# Side-chain changes in an antibody Fv against a Zetaproteobacteria toxin

The target was a toxin from Zetaproteobacteria: MPACKVKLSDLAVADLVNIENYTAKTWGEAQADKYLAQLEQRINWLAGHVQLGRSREDIEYGLFSFPEGHHIVFYRLNGSLLEVARILHESMDVTQQLSS

The starting Fv, numbered sequentially along each chain: VH: EVKLLESGGGLVQPGGSQKLSCAASGFDFEFSILSWVRQAPGKGLEWIGEINQDGSTANYTPSLKDKFIISRDNAKNTLYLQMSKVRSEDTALYYCARLGLVRKNYWGQGTTLTVSS VL: DIVMTQAAFSNPVTLGTSASISCRSSKSLQSGNLASYLYWYLQKPGQSPQLLIYQTKYRASGVPDRFSSSGSGTDFTLRISRVEAEDVGVYYCAQRYGIPITFGGGTKLEIK

Computed backbone of the complex, before any changes:
């Protein structure tokens, strides 16, 4: 299991906070807790399965993505570090969200 | 309701071994990274280590690495701490915790290990 | 290991006034665009620790807005406006930037 250590960007933390708030407001605290745990599990799983992500060089060299639920985890590899860049809803225009 | 209940503490002689347990309910145990944290009498908090979701990888405070072993049984929703060669400085209140990525954090009430000769 | 340093006691405060608790890390908890992995906990007498602040600036669930936190790099501050009697306890900062996770020695909040 994983060789990579996981770190979240400032934006990825904000993404998670917003996802939790939206899910809690829409479907309740129990569902929010469950969904955030699933996202956390996926992120930690990716640290040991980094090669299974989809290359997103269409957006940025070295960027990868992997889906979980209704969101997509975008990440980079930096040596032994897995950097989570964003966690965006599957319906979002990813180029606009990541190009600035 | 989330519950983390530690057990298995008590009196142990120096050089002995002890296994602590933490029974969990009210959250998705198999999706959680879980931790042990201890607090010696009158002292602050010391992180012992953590174990990933499927139990395949654990990280430890380096000075405790070969002395303590963290394991988990997802079928029983139980976290374990196996301690060997305990010394008087291992006397502490031992907490089971889920230290999540964001705003949810869960701690048990702790179980006391007393190491005395 | 990253050492977290706190004074053992806060400056005494009067109920209803503000308190500040400082924390310093031996190494920057921030790298580039990465989040700062600084956490604050309160341990009330006879209780387990409870999370107050995560990722330097976000309040945990159920924590009143009179608690706030700021800081970057190596210097961090927890601020409590309108201190109440229930705020008595020991405040710990912690870092999850590196392994092992480390806590400060704790700062006991004193009320005049």

Every structure and binding effect described here was computed, not measured.

## VH D28E

In the first mutant, VH D28E in CDR-H1 left predicted affinity essentially unchanged. VH Asp28 had only grazed the target's Lys34, and the longer glutamate found no steady partner, so the starting Fv remained the template.

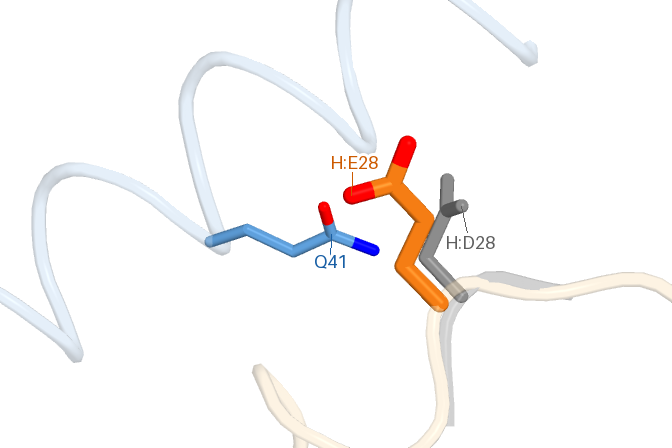
VH D28E near target Gln41, with the old binder overlaid on the new pose (old side chain gray, new orange, target residues blue). Throughout, dashed lines are the polar contacts of just the one model drawn; the text follows the consensus of the predictions, so the two can differ.

## VL Y37S

Predicted affinity fell with VL Y37S in CDR-L1. The tyrosine had packed against target Lys7 and hydrogen-bonded to the backbone of Leu8, both on a strand. Serine formed a hydrogen bond to Lys7 instead, but was probably too short to replace the ring or reach that backbone.

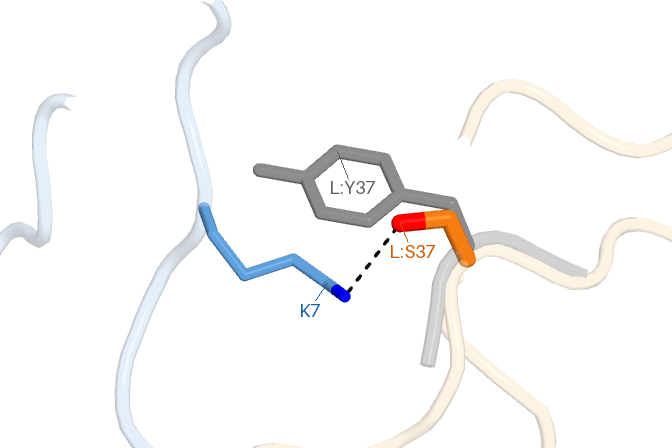
VL Y37S and target Lys7, with the old binder overlaid on the new pose.

## VH Y106E

VH Y106E, in CDR-H3, was predicted to be tolerated but was not retained. It replaced a hydrogen bond to target Asp33 with a like charge nearby. Meanwhile VH Lys104 gained a salt bridge to target Glu20, and the loop's packing rearranged, which may have offset the repulsion.

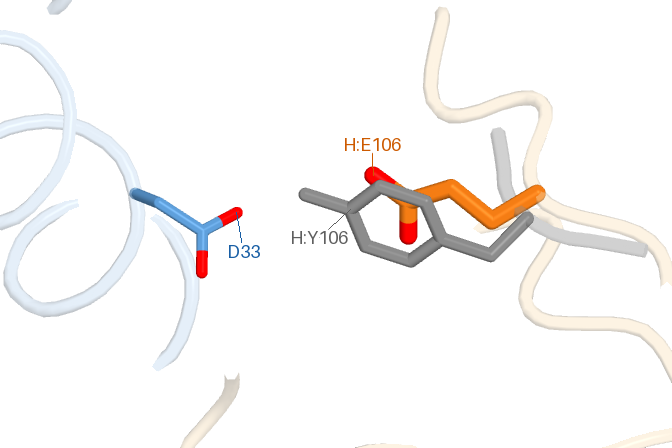
VH Y106E beside target Asp33.

## VL Q55K

The predicted effect of VL Q55K in CDR-L2 was negative. Lysine kept the glutamine's packing on target Val13 and also reached Leu8, while VH Val102 lost target Leu36. Holding a charge against hydrophobic side chains may have cost more than the added contact returned.

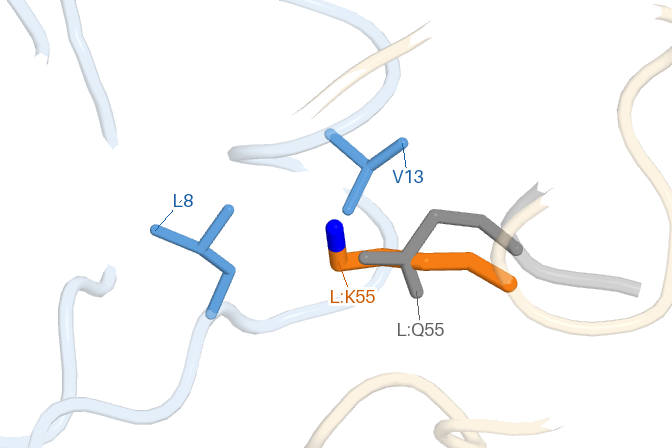
VL Q55K with target Leu8 and Val13.

## VL Y37M

VL Y37M gave a predicted loss. Methionine still packed on target Lys7 but had no hydroxyl for the Leu8 backbone, and VH Phe31 left target Ala37 and Gln38. Both replacements at this position gave up the backbone hydrogen bond, suggesting that tyrosine's combination of reach and a polar tip mattered.

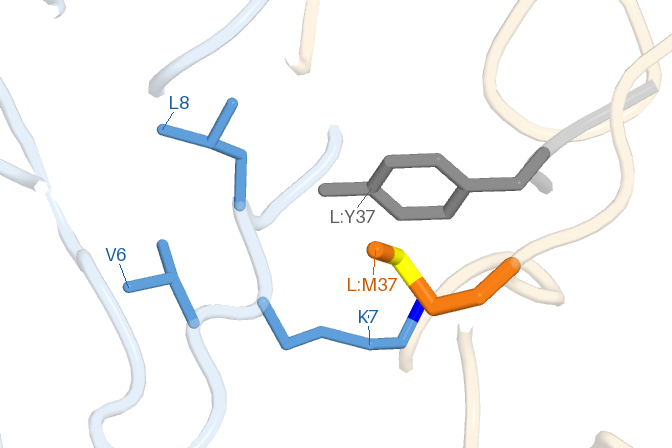
VL Y37M with target Val6, Lys7 and Leu8.

## VL Y58M

Predicted affinity decreased sharply with VL Y58M in CDR-L2. The ring had covered target Val13 and Val17, a helical turn apart. Methionine held only Val17, and VL Tyr54 lost its own contact with that valine. A broad ring apparently suited this patch better than a flexible chain.

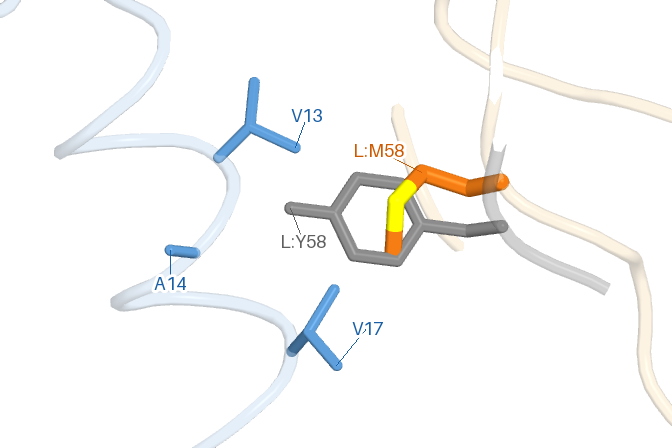
VL Y58M against target Val13, Ala14 and Val17.

## VL L34S

VL L34S in CDR-L1 was predicted to be highly damaging. Leucine had packed on the target's strand residues Lys7 and Glu83, whereas serine touched only Lys7. The pose shifted, and VH Phe31 came off target Ala37 and Gln38. The leucine's bulk probably helped to seat the whole Fv.

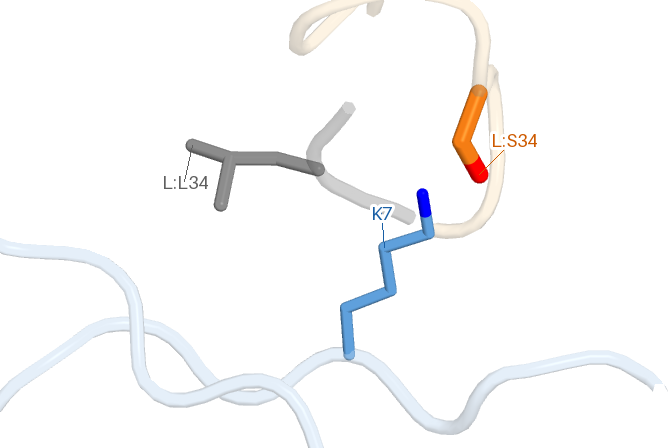
VL L34S and target Lys7, with the old binder overlaid on the new pose.

## VH G100R

With VH G100R in CDR-H3, predicted affinity rose. Glycine had scarcely reached target Glu40, but arginine formed salt bridges with Glu20 and Asp33. A long, positive side chain suited these acidic helical residues, evidently enough to outweigh losses such as the bridge from VH Arg103 to target Glu29. This mutant became the template.

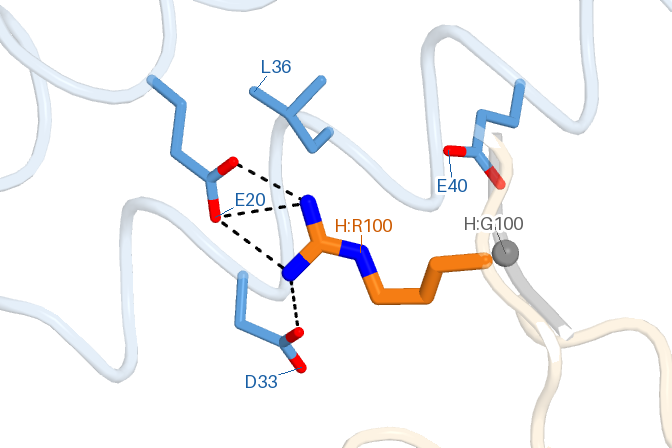
VH G100R among target Glu20, Asp33, Leu36 and Glu40.

## VH Y106R

VH Y106R produced a large predicted loss. In this template the tyrosine made only marginal contact with target Asp33. Arginine found no steady partner, and VH Arg100 lost its bridge to target Glu20. Since glutamate had been tolerated here earlier, the likely problem was excess positive charge in an already basic loop.

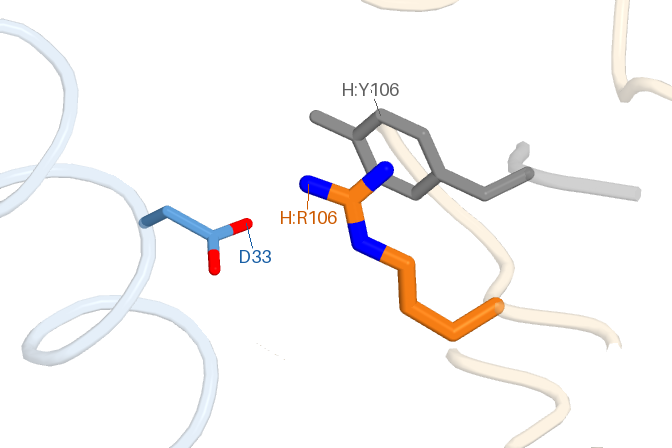
VH Y106R near target Asp33.

## VH L101N

The predicted effect of VH L101N in CDR-H3 was strongly negative. Leucine had packed on target Glu40 and hydrogen-bonded to it through its backbone. Asparagine offered a hydrogen bond without the packing, while VH Phe31 lost target Gln38 and VH Gln53 lost Gln41. The site seemed to need nonpolar bulk.

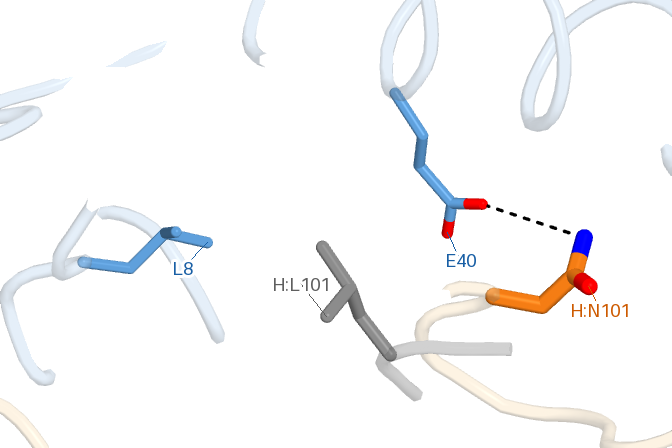
VH L101N with target Leu8 and Glu40.

## VH D28E with Arg100 in place

On the updated template, VH D28E was neutral for predicted affinity and was not kept. Aspartate now packed on target Lys34, and glutamate did the same, so the extra methylene added no new contact.

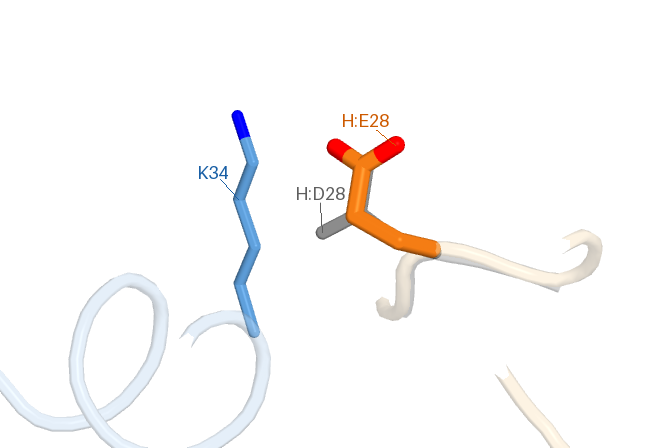
VH D28E beside target Lys34.

## VH L101M

VH L101M was predicted to be advantageous. Methionine gave up the backbone hydrogen bond to target Glu40 but kept the packing and extended it to Leu8 and Ile43. Its length probably gave it access to hydrophobic surface between the target's strand and helix. The change joined VH Arg100 in the template.

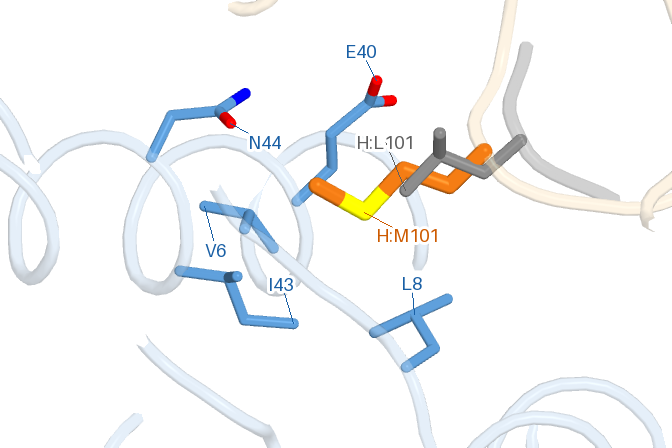
VH L101M among target Val6, Leu8, Glu40, Ile43 and Asn44.

## VH R103Y

Predicted affinity fell steeply with VH R103Y in CDR-H3. Arginine had packed on target Val17, formed a salt bridge with Glu20 and hydrogen-bonded to Asn21. Tyrosine merely packed on Glu20. Hydrogen bonds from VL to the target's Leu8 backbone re-formed, but apparently could not make up for the missing charge pairing.

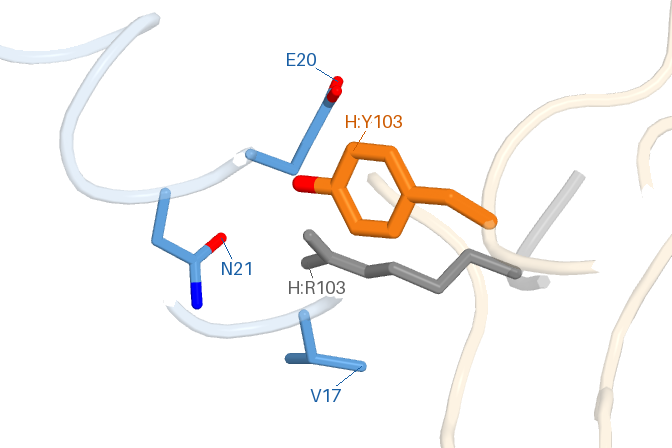
VH R103Y with target Val17, Glu20 and Asn21.

## VH M101W

VH M101W brought a predicted gain. Tryptophan retained the packing on target Leu8, Glu40 and Ile43, added Asn44 and restored the backbone hydrogen bond to Glu40. VL Ala35 also regained its backbone pairing with target Leu8. Taken with asparagine, leucine and methionine, this suggested a site that rewarded large nonpolar side chains. The template now carried VH Arg100 and Trp101.

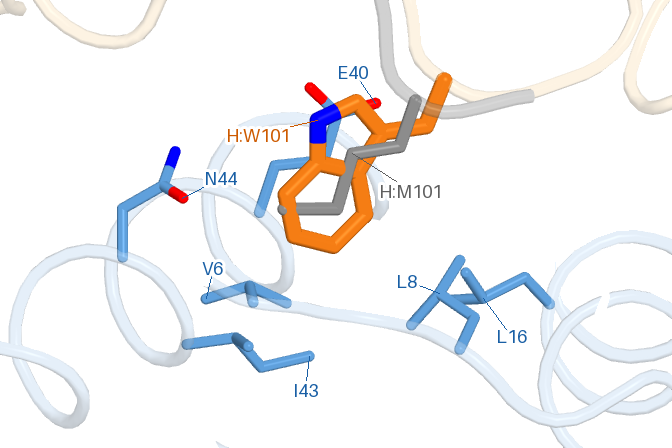
VH M101W among target Val6, Leu8, Leu16, Glu40, Ile43 and Asn44.

## VH R98H

Predicted affinity decreased with VH R98H, at the base of CDR-H3. Arginine had formed a salt bridge with target Asp33. Histidine, shorter and mostly uncharged, made no lasting contact, and CDR-H1 lost its packing on target Lys34 and Ala37.

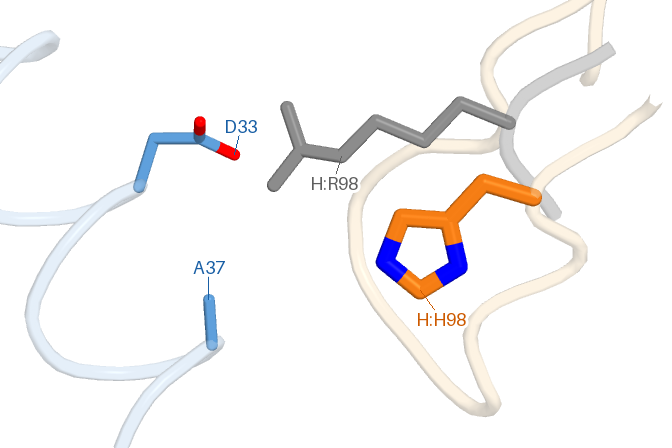
VH R98H near target Asp33 and Ala37.

## VL Y54Q

VL Y54Q, a framework change next to CDR-L2, came with a large predicted loss. Tyrosine had packed on target Val17, which glutamine only brushed, and VH Trp101 lost its backbone hydrogen bond to target Glu40. A polar amide was presumably a poor cover for the valine.

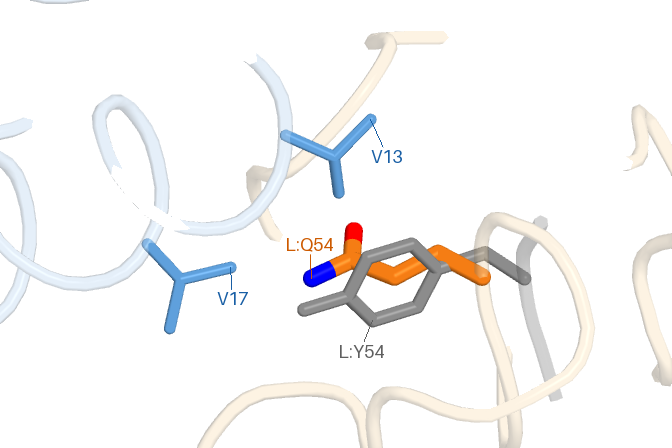
VL Y54Q with target Val13 and Val17.

## VH R98W

VH R98W was predicted to be severely damaging. Tryptophan traded the salt bridge with target Asp33 for packing on Ala37, and CDR-H1 again came off Lys34 and Ala37. New hydrogen bonds from VH Ser32 and Tyr106 did not rescue it. Both replacements pointed to a need for arginine's charge, and the indole may also have crowded VH Phe31.

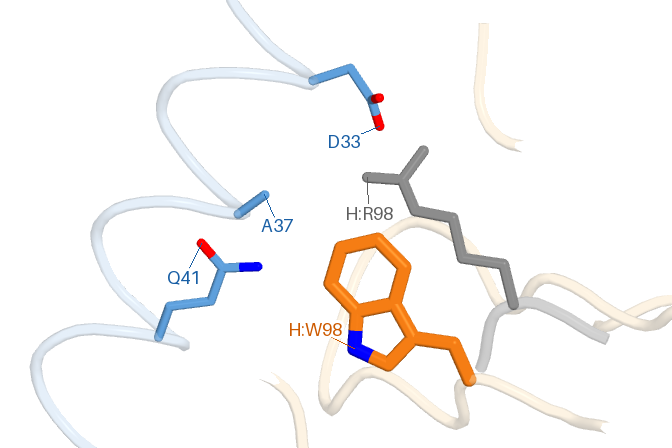
VH R98W with target Asp33, Ala37 and Gln41.

## VL L34I

Predicted affinity held about level with VL L34I, and the template stayed as it was. Isoleucine lost the leucine's contacts with target Leu8 and Ser9 but kept Lys7 and Glu83. Set against serine, this suggested that hydrophobic bulk spanning the latter residues mattered more than exact shape.

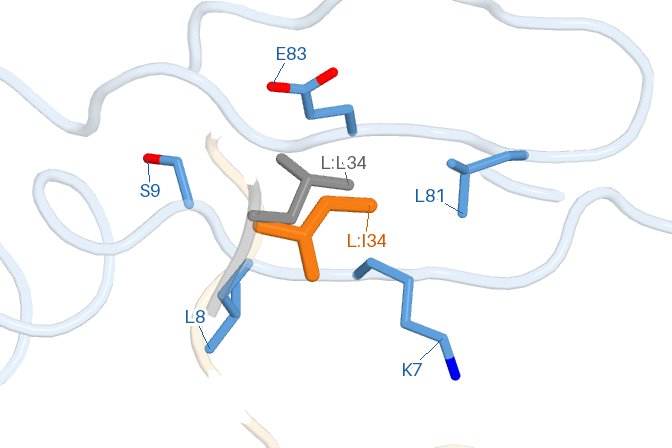
VL L34I among target Lys7, Leu8, Ser9, Leu81 and Glu83.

## The resulting Fv and the target's preferences

The best design carried VH G100R and L101W, the latter reached through methionine. Its interface was modelled with confidence, and its predicted affinity was far above that of the starting Fv.

Its sequence was: VH: EVKLLESGGGLVQPGGSQKLSCAASGFDFEFSILSWVRQAPGKGLEWIGEINQDGSTANYTPSLKDKFIISRDNAKNTLYLQMSKVRSEDTALYYCARLRWVRKNYWGQGTTLTVSS VL: DIVMTQAAFSNPVTLGTSASISCRSSKSLQSGNLASYLYWYLQKPGQSPQLLIYQTKYRASGVPDRFSSSGSGTDFTLRISRVEAEDVGVYYCAQRYGIPITFGGGTKLEIK

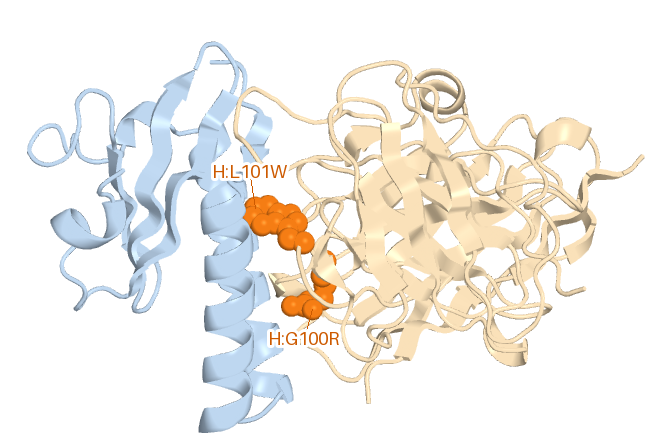
The whole final complex, with the target pale blue, the binder pale orange and side chains that differ from the start as orange spheres.

On the target's helices, the predictions favored long, positive side chains facing Glu20, Glu29 and Asp33, supplied by VH Arg98, Arg100, Arg103 and Lys104. They also favored a large nonpolar residue at VH 101, with tryptophan the best tried, lying across target Leu8, Glu40, Ile43 and Asn44. Alongside it, VH Phe31 covered target Lys34, Ala37 and Gln38.

In VL, the predictions favored aromatic rings at positions 54 and 58 over target Val17 and Val13. On the target's strands, they preferred leucine or isoleucine at VL 34 against Lys7 and Glu83, and tyrosine at VL 37 to reach the Leu8 backbone.

They disfavored small or polar replacements at these packing sites, methionine in place of VL Tyr37 or Tyr58, and removal of the arginines at VH 98 and 103. Added positive charge was predicted to help where it found an acidic partner, and was best avoided where it did not, as at VL 55 and VH 106.